An antibody Fv against a transcription elongation factor

The binder covered a patch of β-strands and adjoining loops on a transcription elongation factor from a Candidatus Bathyarchaeota archaeon. This surface mixed isoleucine and valine side chains with glycines, small polar residues and a few basic ones, and took in the C-terminus.

Target sequence: MNKTCSMARRRRREAKVIRKTIPKIFNCPKCGIQAVSVIEDKASEKVRVVCGNCGLSTELEHVRNIENVDYFNRFADKYHRGEIS

Starting Fv: VH: DVQLQESGPSLVKPSQTLSLTCSVTGDSVTSDQWSWIRKFPGNRLEYMGYVDYSGSTYYNPSLKSRISITRDTSKNQYYLDLNSVTTEDTATYYCANRGFDYWGQGTLVTVSA VL: DIVLTQSPATLSVTPGNSVSLSCRASQSIIIFLHWYQQKSHESPRLLIKATSIRASGIPSRFSGSGSGTDFTLSINSVETEDFGMYFCQQILELPYTFGGGTKLEIK

Co-folded model of the target and the binder:
């Protein structure tokens, strides 16, 4: 299970103080470049997942109490199922 | 190698519809998102909108529903229609892919009486 | 719409010297900024994607940096073919928007 660098953890450190607010950037399932961000659109209450390198993107419904990695996984799944390209 | 080429009239009269074609070679029009961008005199660039792989569109609200972007998969082309043009629509029009790696050469459209 | 402000408007440089071009966004665009070169009578040429990723075929003297609202295009040892217009573009939020450009000219 991969830990996110930006957020939550744990024990040693309990010191899990989030001292910086830089969003986690993920590897794009299409182009492979680390350029994918999860972006909340406050106006529409939707979540966009977008690759800044190749432009692959999707819009997802906001879900309470899930993390950016969960939105990224849904984005990657959509790509692998051929629902976005 | 992917190539895009704009075509259409270079002169359009006010109140008419400006219609342009982008011909795509080296890739299928159904495999990417395809955009129209224009550059006004004075170096101002404006993103106009796109049509994507599923046929869904986005249009810049600044164009106030005057814009339509369509495609023809059998010809491997996509199109821009801009209704009710004025002299302020005079610009060089470009087509481009989603990543903006590939642009057409641009076509100057002058709107003049 | 997100406004991109490029500075300076014109930059005069002797070939061989290095320059930096600025693009400032009216709100955070994270890393979602492209840089273009456009010479007279040509289409825009993508130089840098997503702040810092050189596009295919772009010489290593071009590099990009920044995040959030402040972005820089750097050209180390400017060559004569580098003169022309430079634009930034944000691709975070539709409609995508462009800066007003910086003209790089020979001193």
């Amino acid at each position: 299970m991969n830990k996110t660098c930006s957020m939550a953890r744990r024990r040693r450190r309990e010191a899990k103080v989030i001292r910086k607010t830089i969003p986690k950037i993920f590897n794009c399932p299409k182009c492979g470049i680390q350029a994918v961000s999860v972006i909340e659109d406050k106006a529409s209450e939707k979540v966009r997942v977008v690759c800044g390198n190749c432009g692959l993107s999707t819009e997802l419904e906001h879900v309470r109490n899930i993390e950016n990695v969960d939105y990224f996984n849904r984005f990657a799944d959509k790509y692998h199922r051929g629902e976005i390209s | 190698d992917v190539q895009l080429q704009e075509s259409g009239p270079s002169l359009v009269k006010p109140s008419q519809t400006l219609s342009l074609t982008c011909s795509v070679t080296g890739d299928s029009v159904t495999s990417d998102q395809w955009s129209w961008i224009r550059k006004f005199p004075g170096n101002r660039l404006e993103y106009m909108g796109y049509v994507d792989y599923s046929g869904s569109t986005y249009y810049n609200p600044s164009l106030k529903s005057r814009i339509s972007i369509t495609r023809d998969t059998s010809k491997n082309q996509y199109y821009l229609d801009l209704n009710s043009v004025t002299t302020e629509d005079t610009a060089t029009y470009y087509c481009a892919n989603r990543g903006f790696d590939y642009w057409g050469q641009g076509t100057l459209v002058t709107v003049s009486a | 719409d997100i406004v991109l402000t490029q500075s300076p408007a014109t930059l005069s440089v002797t070939p061989g010297n290095s320059v930096s071009l600025s693009c400032r966004a009216s709100q955070s665009i994270i890393i979602f900024l492209h840089w273009y070169q456009q010479k007279s009578h040509e289409s825009p040429r993508l130089l840098i994607k997503a702040t810092s990723i050189r596009a295919s075929g772009i010489p290593s003297r071009f590099s990009g940096s920044g995040s959030g609202t402040d972005f820089t295009l750097s050209i180390n040892s400017v060559e004569t073919e580098d003169f022309g217009m430079y634009f930034c573009q944000q691709i975070l939020e539709l409609p995508y928007t462009f800066g007003g450009g910086t003209k790089l000219e020979i001193k």

Numbering runs sequentially along each chain. Binder residues are marked VH or VL, and unmarked residues belong to the target. At the start, VL lay across strand residues S37, I39, R48 and V50 and loop residues I25, I33, G52 and N53, while VH reached G55, I84 and S85. All structures and effects on binding were computed predictions, not measurements. Each design was made from the best so far, the incumbent, and compared with it.

1. For VH Y53F with VL I30T and VL K49R, the predicted outcome was a large loss of affinity. VH Y53 had rested on I84 and S85, VL I30 had grazed S37 and I39, and framework residue VL K49 had hydrogen-bonded to N53. The variant could not be placed reliably on the target, and no single substitution could be blamed.

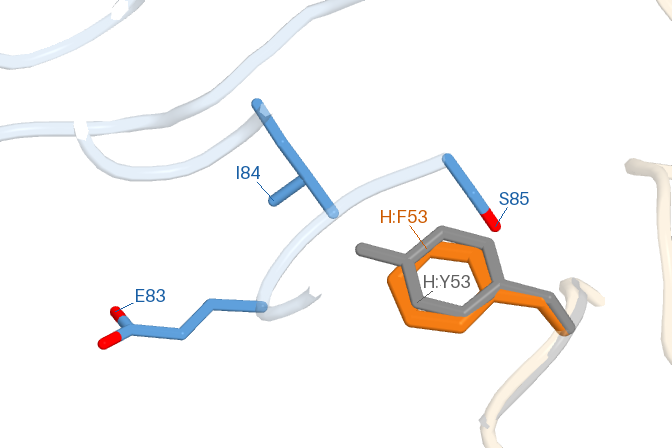
VH Y53F overlaid on the earlier pose near E83, I84 and S85, with the old side chain gray, the new one orange and target residues blue. Here and below, any dashes link polar atoms that lie close in one sampled model; only those that persist from model to model count as bonds in the text.

2. Introduced into the incumbent, VL I91D produced a large loss in predicted binding. The CDR-L3 isoleucine had lain against G52, and no dependable pose emerged with aspartate. A glycine offers little to compensate a buried charge, which probably made the carboxylate costly.

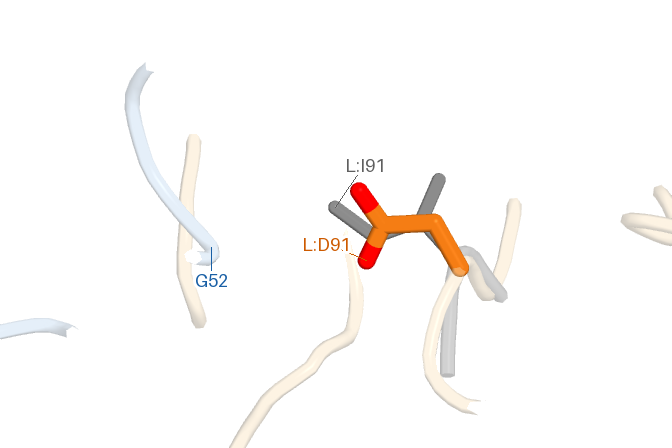
VL I91D overlaid on the earlier pose beside G52.

3. With VL I31F, the Fv was predicted to be a tighter partner. In CDR-L1, isoleucine had reached only I25, whereas phenylalanine also covered A35 and S37, suggesting that the broad ring filled this patch better. Elsewhere, VH R98 gained contact with L56. This design became the incumbent.

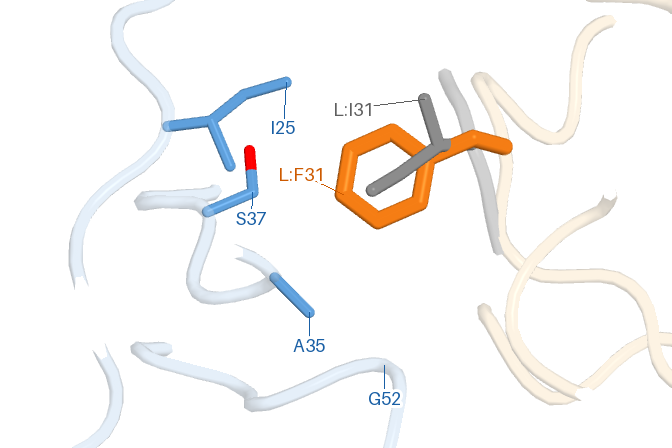
VL I31F with I25, A35, S37 and G52.

4. Modelled binding after VH G99A was stronger. The CDR-H3 glycine had only brushed N53 and C54, while alanine settled against C54. Its methyl group plausibly filled a small gap and may also have steadied the loop. The substitution was kept.

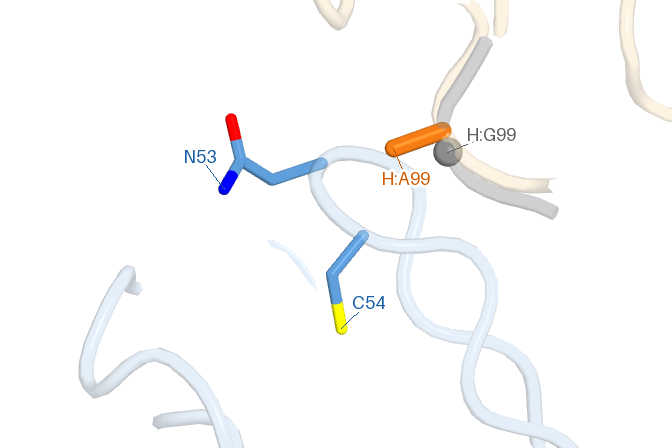
VH G99A beside N53 and C54.

5. For VH Q33H, VH Y58K and VL R54L together, the prediction was a gain of affinity. None of these positions had made steady contact before, and afterwards only VH H33, in CDR-H1, skimmed S85. VL K49 gained a hydrogen bond to the N53 backbone, so the benefit may have been indirect. All three were carried forward, their separate contributions unknown.

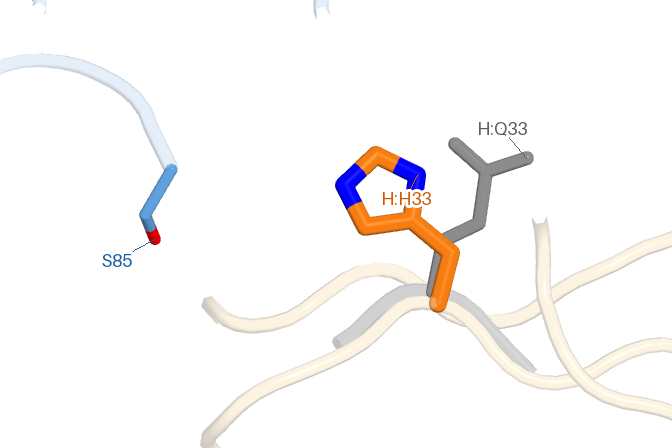
VH Q33H near S85.

6. Adding VL K49H and VL L92K produced a steep loss in computed binding. VL K49 had hydrogen-bonded to N53, including its backbone, while VL L92 had touched I39 and made a backbone hydrogen bond to R48. The new pose was uncertain. Histidine's shorter reach or a positive charge near R48 could each have been responsible, and both were dropped.

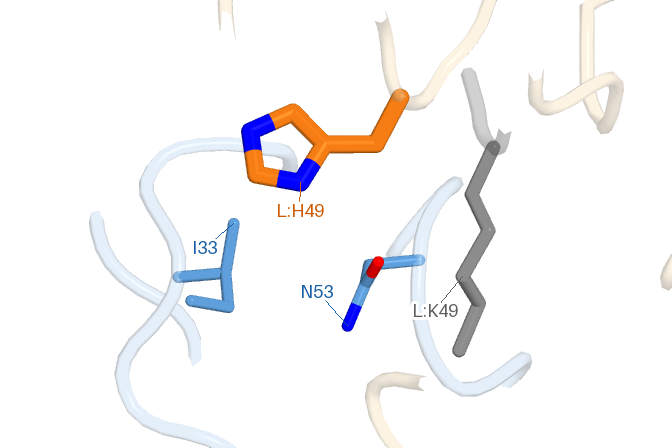
VL K49H with I33 and N53.

7. With VH Y53L and VL F31M, the Fv was expected to be about as tight a partner as before. In CDR-H2, leucine kept the S85 contact but gave up I84 and a hydrogen bond to the E83 backbone. Methionine kept A35 but lost I25 and S37. The thinner contacts did not explain the even result, and the incumbent stayed.

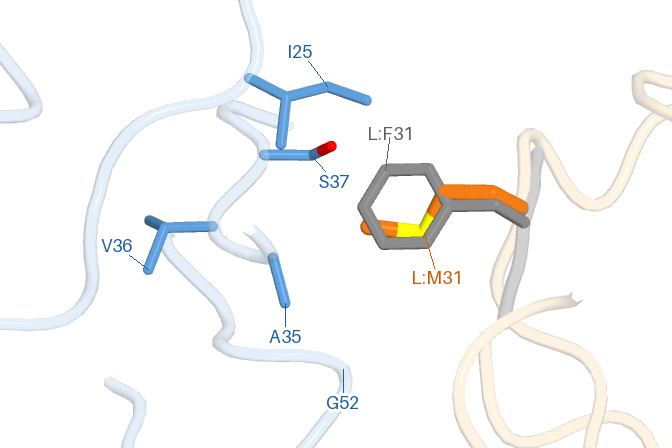
VL F31M with I25, A35 and S37.

8. Predicted binding after VH R98K was weaker. Both side chains lay against G55 from CDR-H3, but only arginine hydrogen-bonded to its backbone. Since the charge was conserved, the reach and geometry of the guanidinium group probably mattered. Arginine was retained.

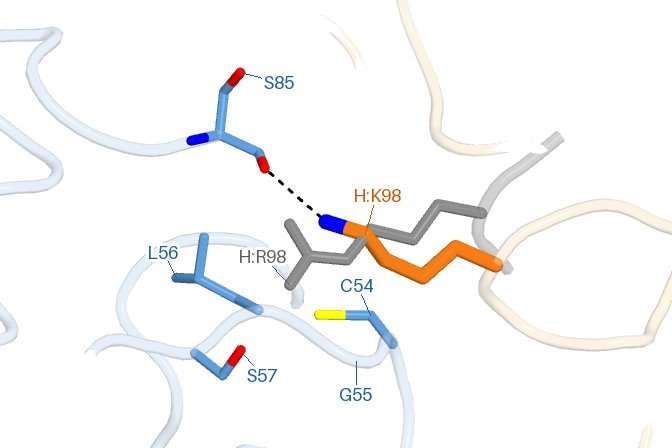
VH R98K with C54, G55, L56 and S85.

9. For VH Y53R, VL I30F and VL F31V, the predicted outcome was a large loss of affinity. The old residues had contacted the target's last three residues, I39, and the I25, A35 and S37 patch, respectively. No reliable pose remained. Shrinking the VL F31 ring was a plausible cause, but it could not be separated from the other two substitutions.

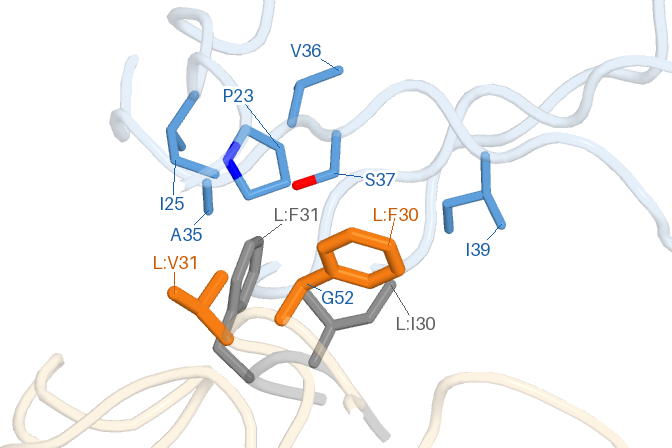
VL F31V and VL I30F with I25, A35, S37 and I39.

10. On its own, VL F31N produced a large loss in modelled binding. Where phenylalanine had covered I25, A35 and S37, asparagine made only glancing contact with I25 and S37. A small polar amide apparently could not replace a broad nonpolar face, so phenylalanine stayed.

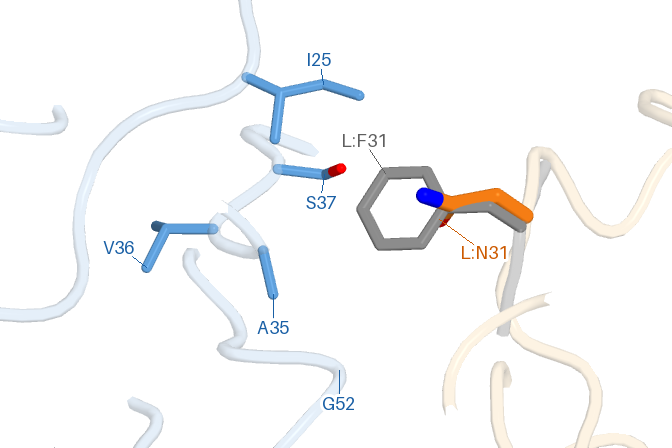
VL F31N with I25, A35 and S37.

11. VL L92E made the Fv a far looser partner in the prediction. The CDR-L3 leucine had leaned on I39, and the glutamate variant had no trustworthy placement. Although R48 was nearby to offer an opposite charge, nonpolar cover for I39 seemed to matter more.

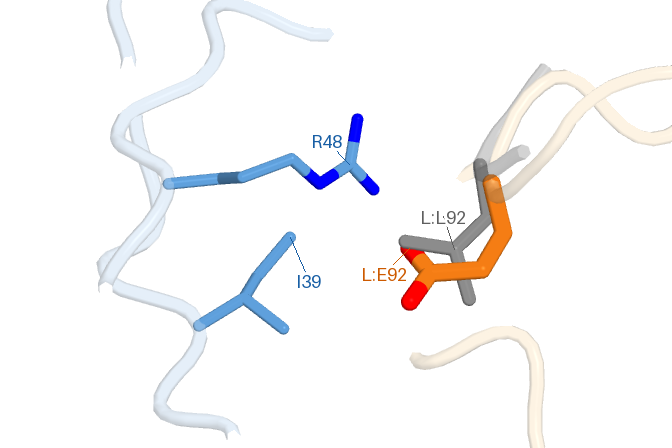
VL L92E overlaid on the earlier pose with I39 and R48.

12. Computed binding after VL F32L and VL I53S was much weaker. VL F32 in CDR-L1 had spanned S37, I39, V50 and G52, and VL I53 in CDR-L2 had met I33 and N53. The variant's position was unresolved. Both substitutions removed nonpolar surface, and either could have caused the loss.

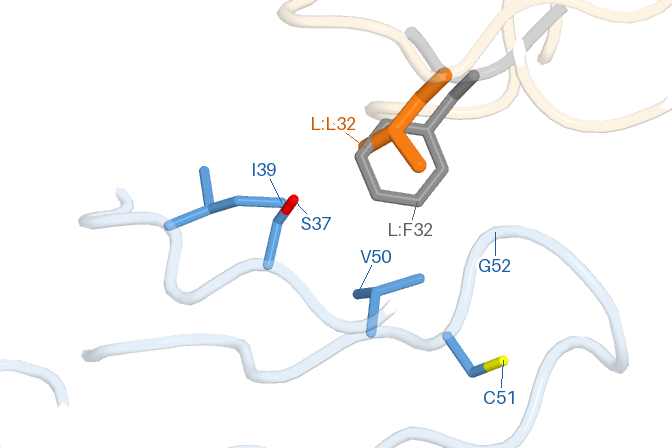
VL F32L with S37, I39, V50 and G52.

13. For VL L92Y, the prediction was a gain of affinity. Tyrosine kept both the I39 contact and the backbone hydrogen bond to R48, so no new partner explained the gain. Its ring may simply have covered the same surface more fully. This design became the incumbent.

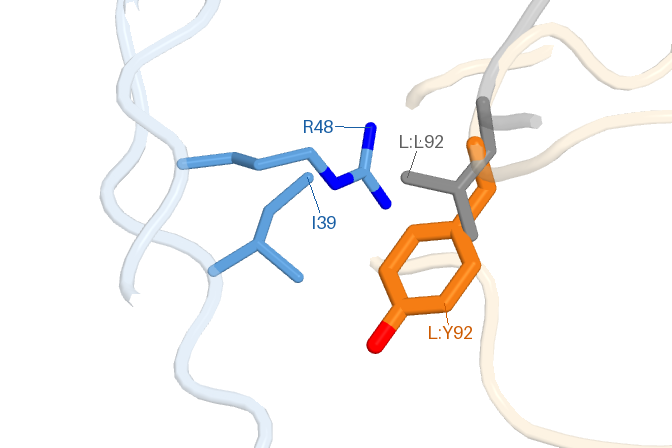
VL L92Y with I39 and R48.

14. Introduced into that incumbent, VL I53F produced a loss in predicted binding. Phenylalanine still touched I33, but VL K49 lost a hydrogen bond to N53. The bulkier ring may have disturbed this neighbouring polar contact, and isoleucine was retained.

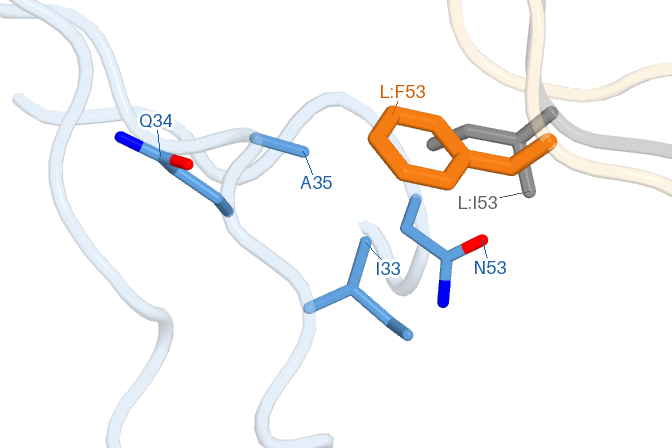
VL I53F with I33, Q34, A35 and N53.

15. With VH Y53L and VL I30M, the Fv was modelled as a tighter partner. Leucine rested on S85 as tyrosine had, and methionine added V38 to light contacts with S37 and I39. These small differences did not clearly account for the gain, and neither substitution was tested alone. Both were kept.

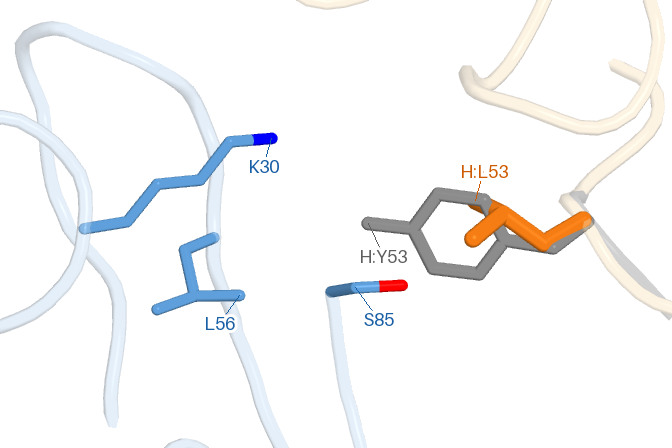
VH Y53L with K30, L56 and S85.

16. Predicted binding after VH L53Y, VL F31L and VL F32W was far weaker. VH L53 had touched S85, and the two phenylalanines had covered I25, A35, S37, I39, V50 and G52. No convincing pose was found. Earlier incumbents had tolerated VH Y53, so suspicion fell on the VL pair, without singling out either.

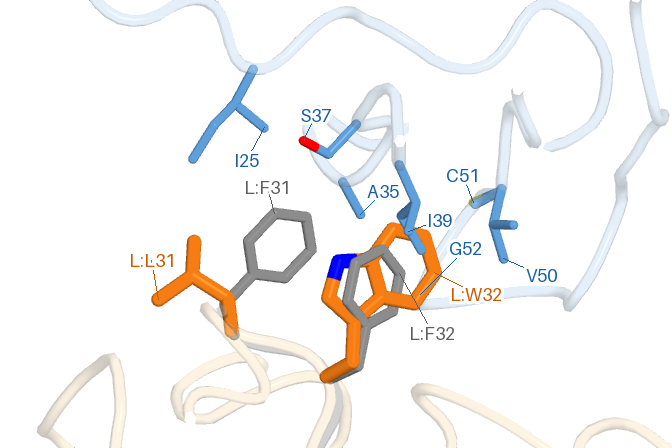
VL F32W and VL F31L overlaid on the earlier pose with I25, A35, S37, I39 and V50.

17. For VH A99P, the predicted outcome was a large loss of affinity. Proline still met C54, but VL K49 lost its hydrogen bond to the N53 backbone and VL I53 lost contact with I33. The rigid ring may have reshaped CDR-H3 and shifted how VL sat on the target. Alanine stayed.

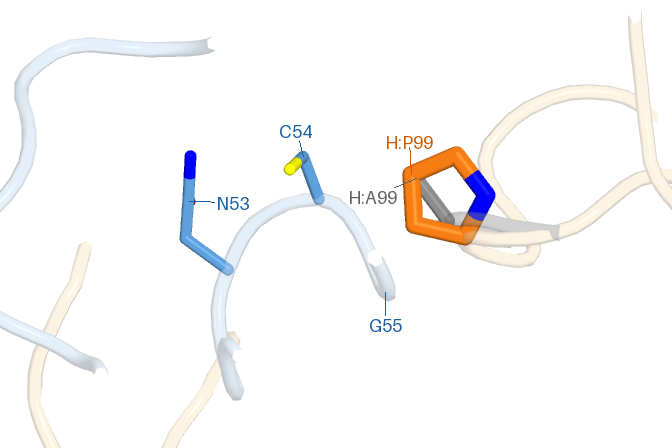
VH A99P with N53, C54 and G55.

The best overall was design 15, which had a confidently modelled interface and was predicted to bind far better than the start. It carried VH Q33H, Y53L, Y58K and G99A, together with VL I30M, I31F, R54L and L92Y.

Final Fv: VH: DVQLQESGPSLVKPSQTLSLTCSVTGDSVTSDHWSWIRKFPGNRLEYMGYVDLSGSTKYNPSLKSRISITRDTSKNQYYLDLNSVTTEDTATYYCANRAFDYWGQGTLVTVSA VL: DIVLTQSPATLSVTPGNSVSLSCRASQSIMFFLHWYQQKSHESPRLLIKATSILASGIPSRFSGSGSGTDFTLSINSVETEDFGMYFCQQIYELPYTFGGGTKLEIK

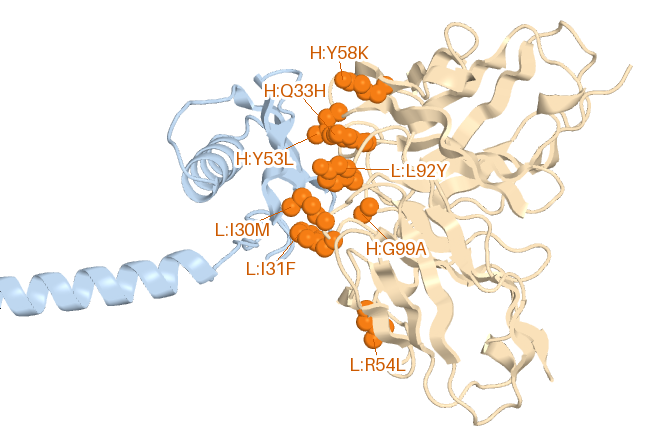
The whole final complex, with the target pale blue, the binder pale orange and side chains that differ from the start as orange spheres.

The predictions favored aromatic and nonpolar cover over the target's strands and the loops beside them. Single substitutions supported phenylalanine at VL 31, against I25, A35 and S37, and tyrosine at VL 92, against I39. VL F32 spanned the strands, though it was only ever changed alongside other residues, and VL A50 and VL I91 covered G52. Around this core, the favored designs kept long hydrogen-bond donors, VL K49 for N53 and VH R98 for the G55 backbone, with a small alanine at VH 99 against C54 and isoleucine at VL 53 against I33. The other retained substitutions were supported only in groups.

The predictions argued against acidic residues at VL 91 or VL 92, a small polar residue at VL 31, and lysine in place of VH R98. They also disfavored phenylalanine at VL 53 and proline at VH 99, each of which kept its own contact while a hydrogen bond from VL K49 to N53 was lost.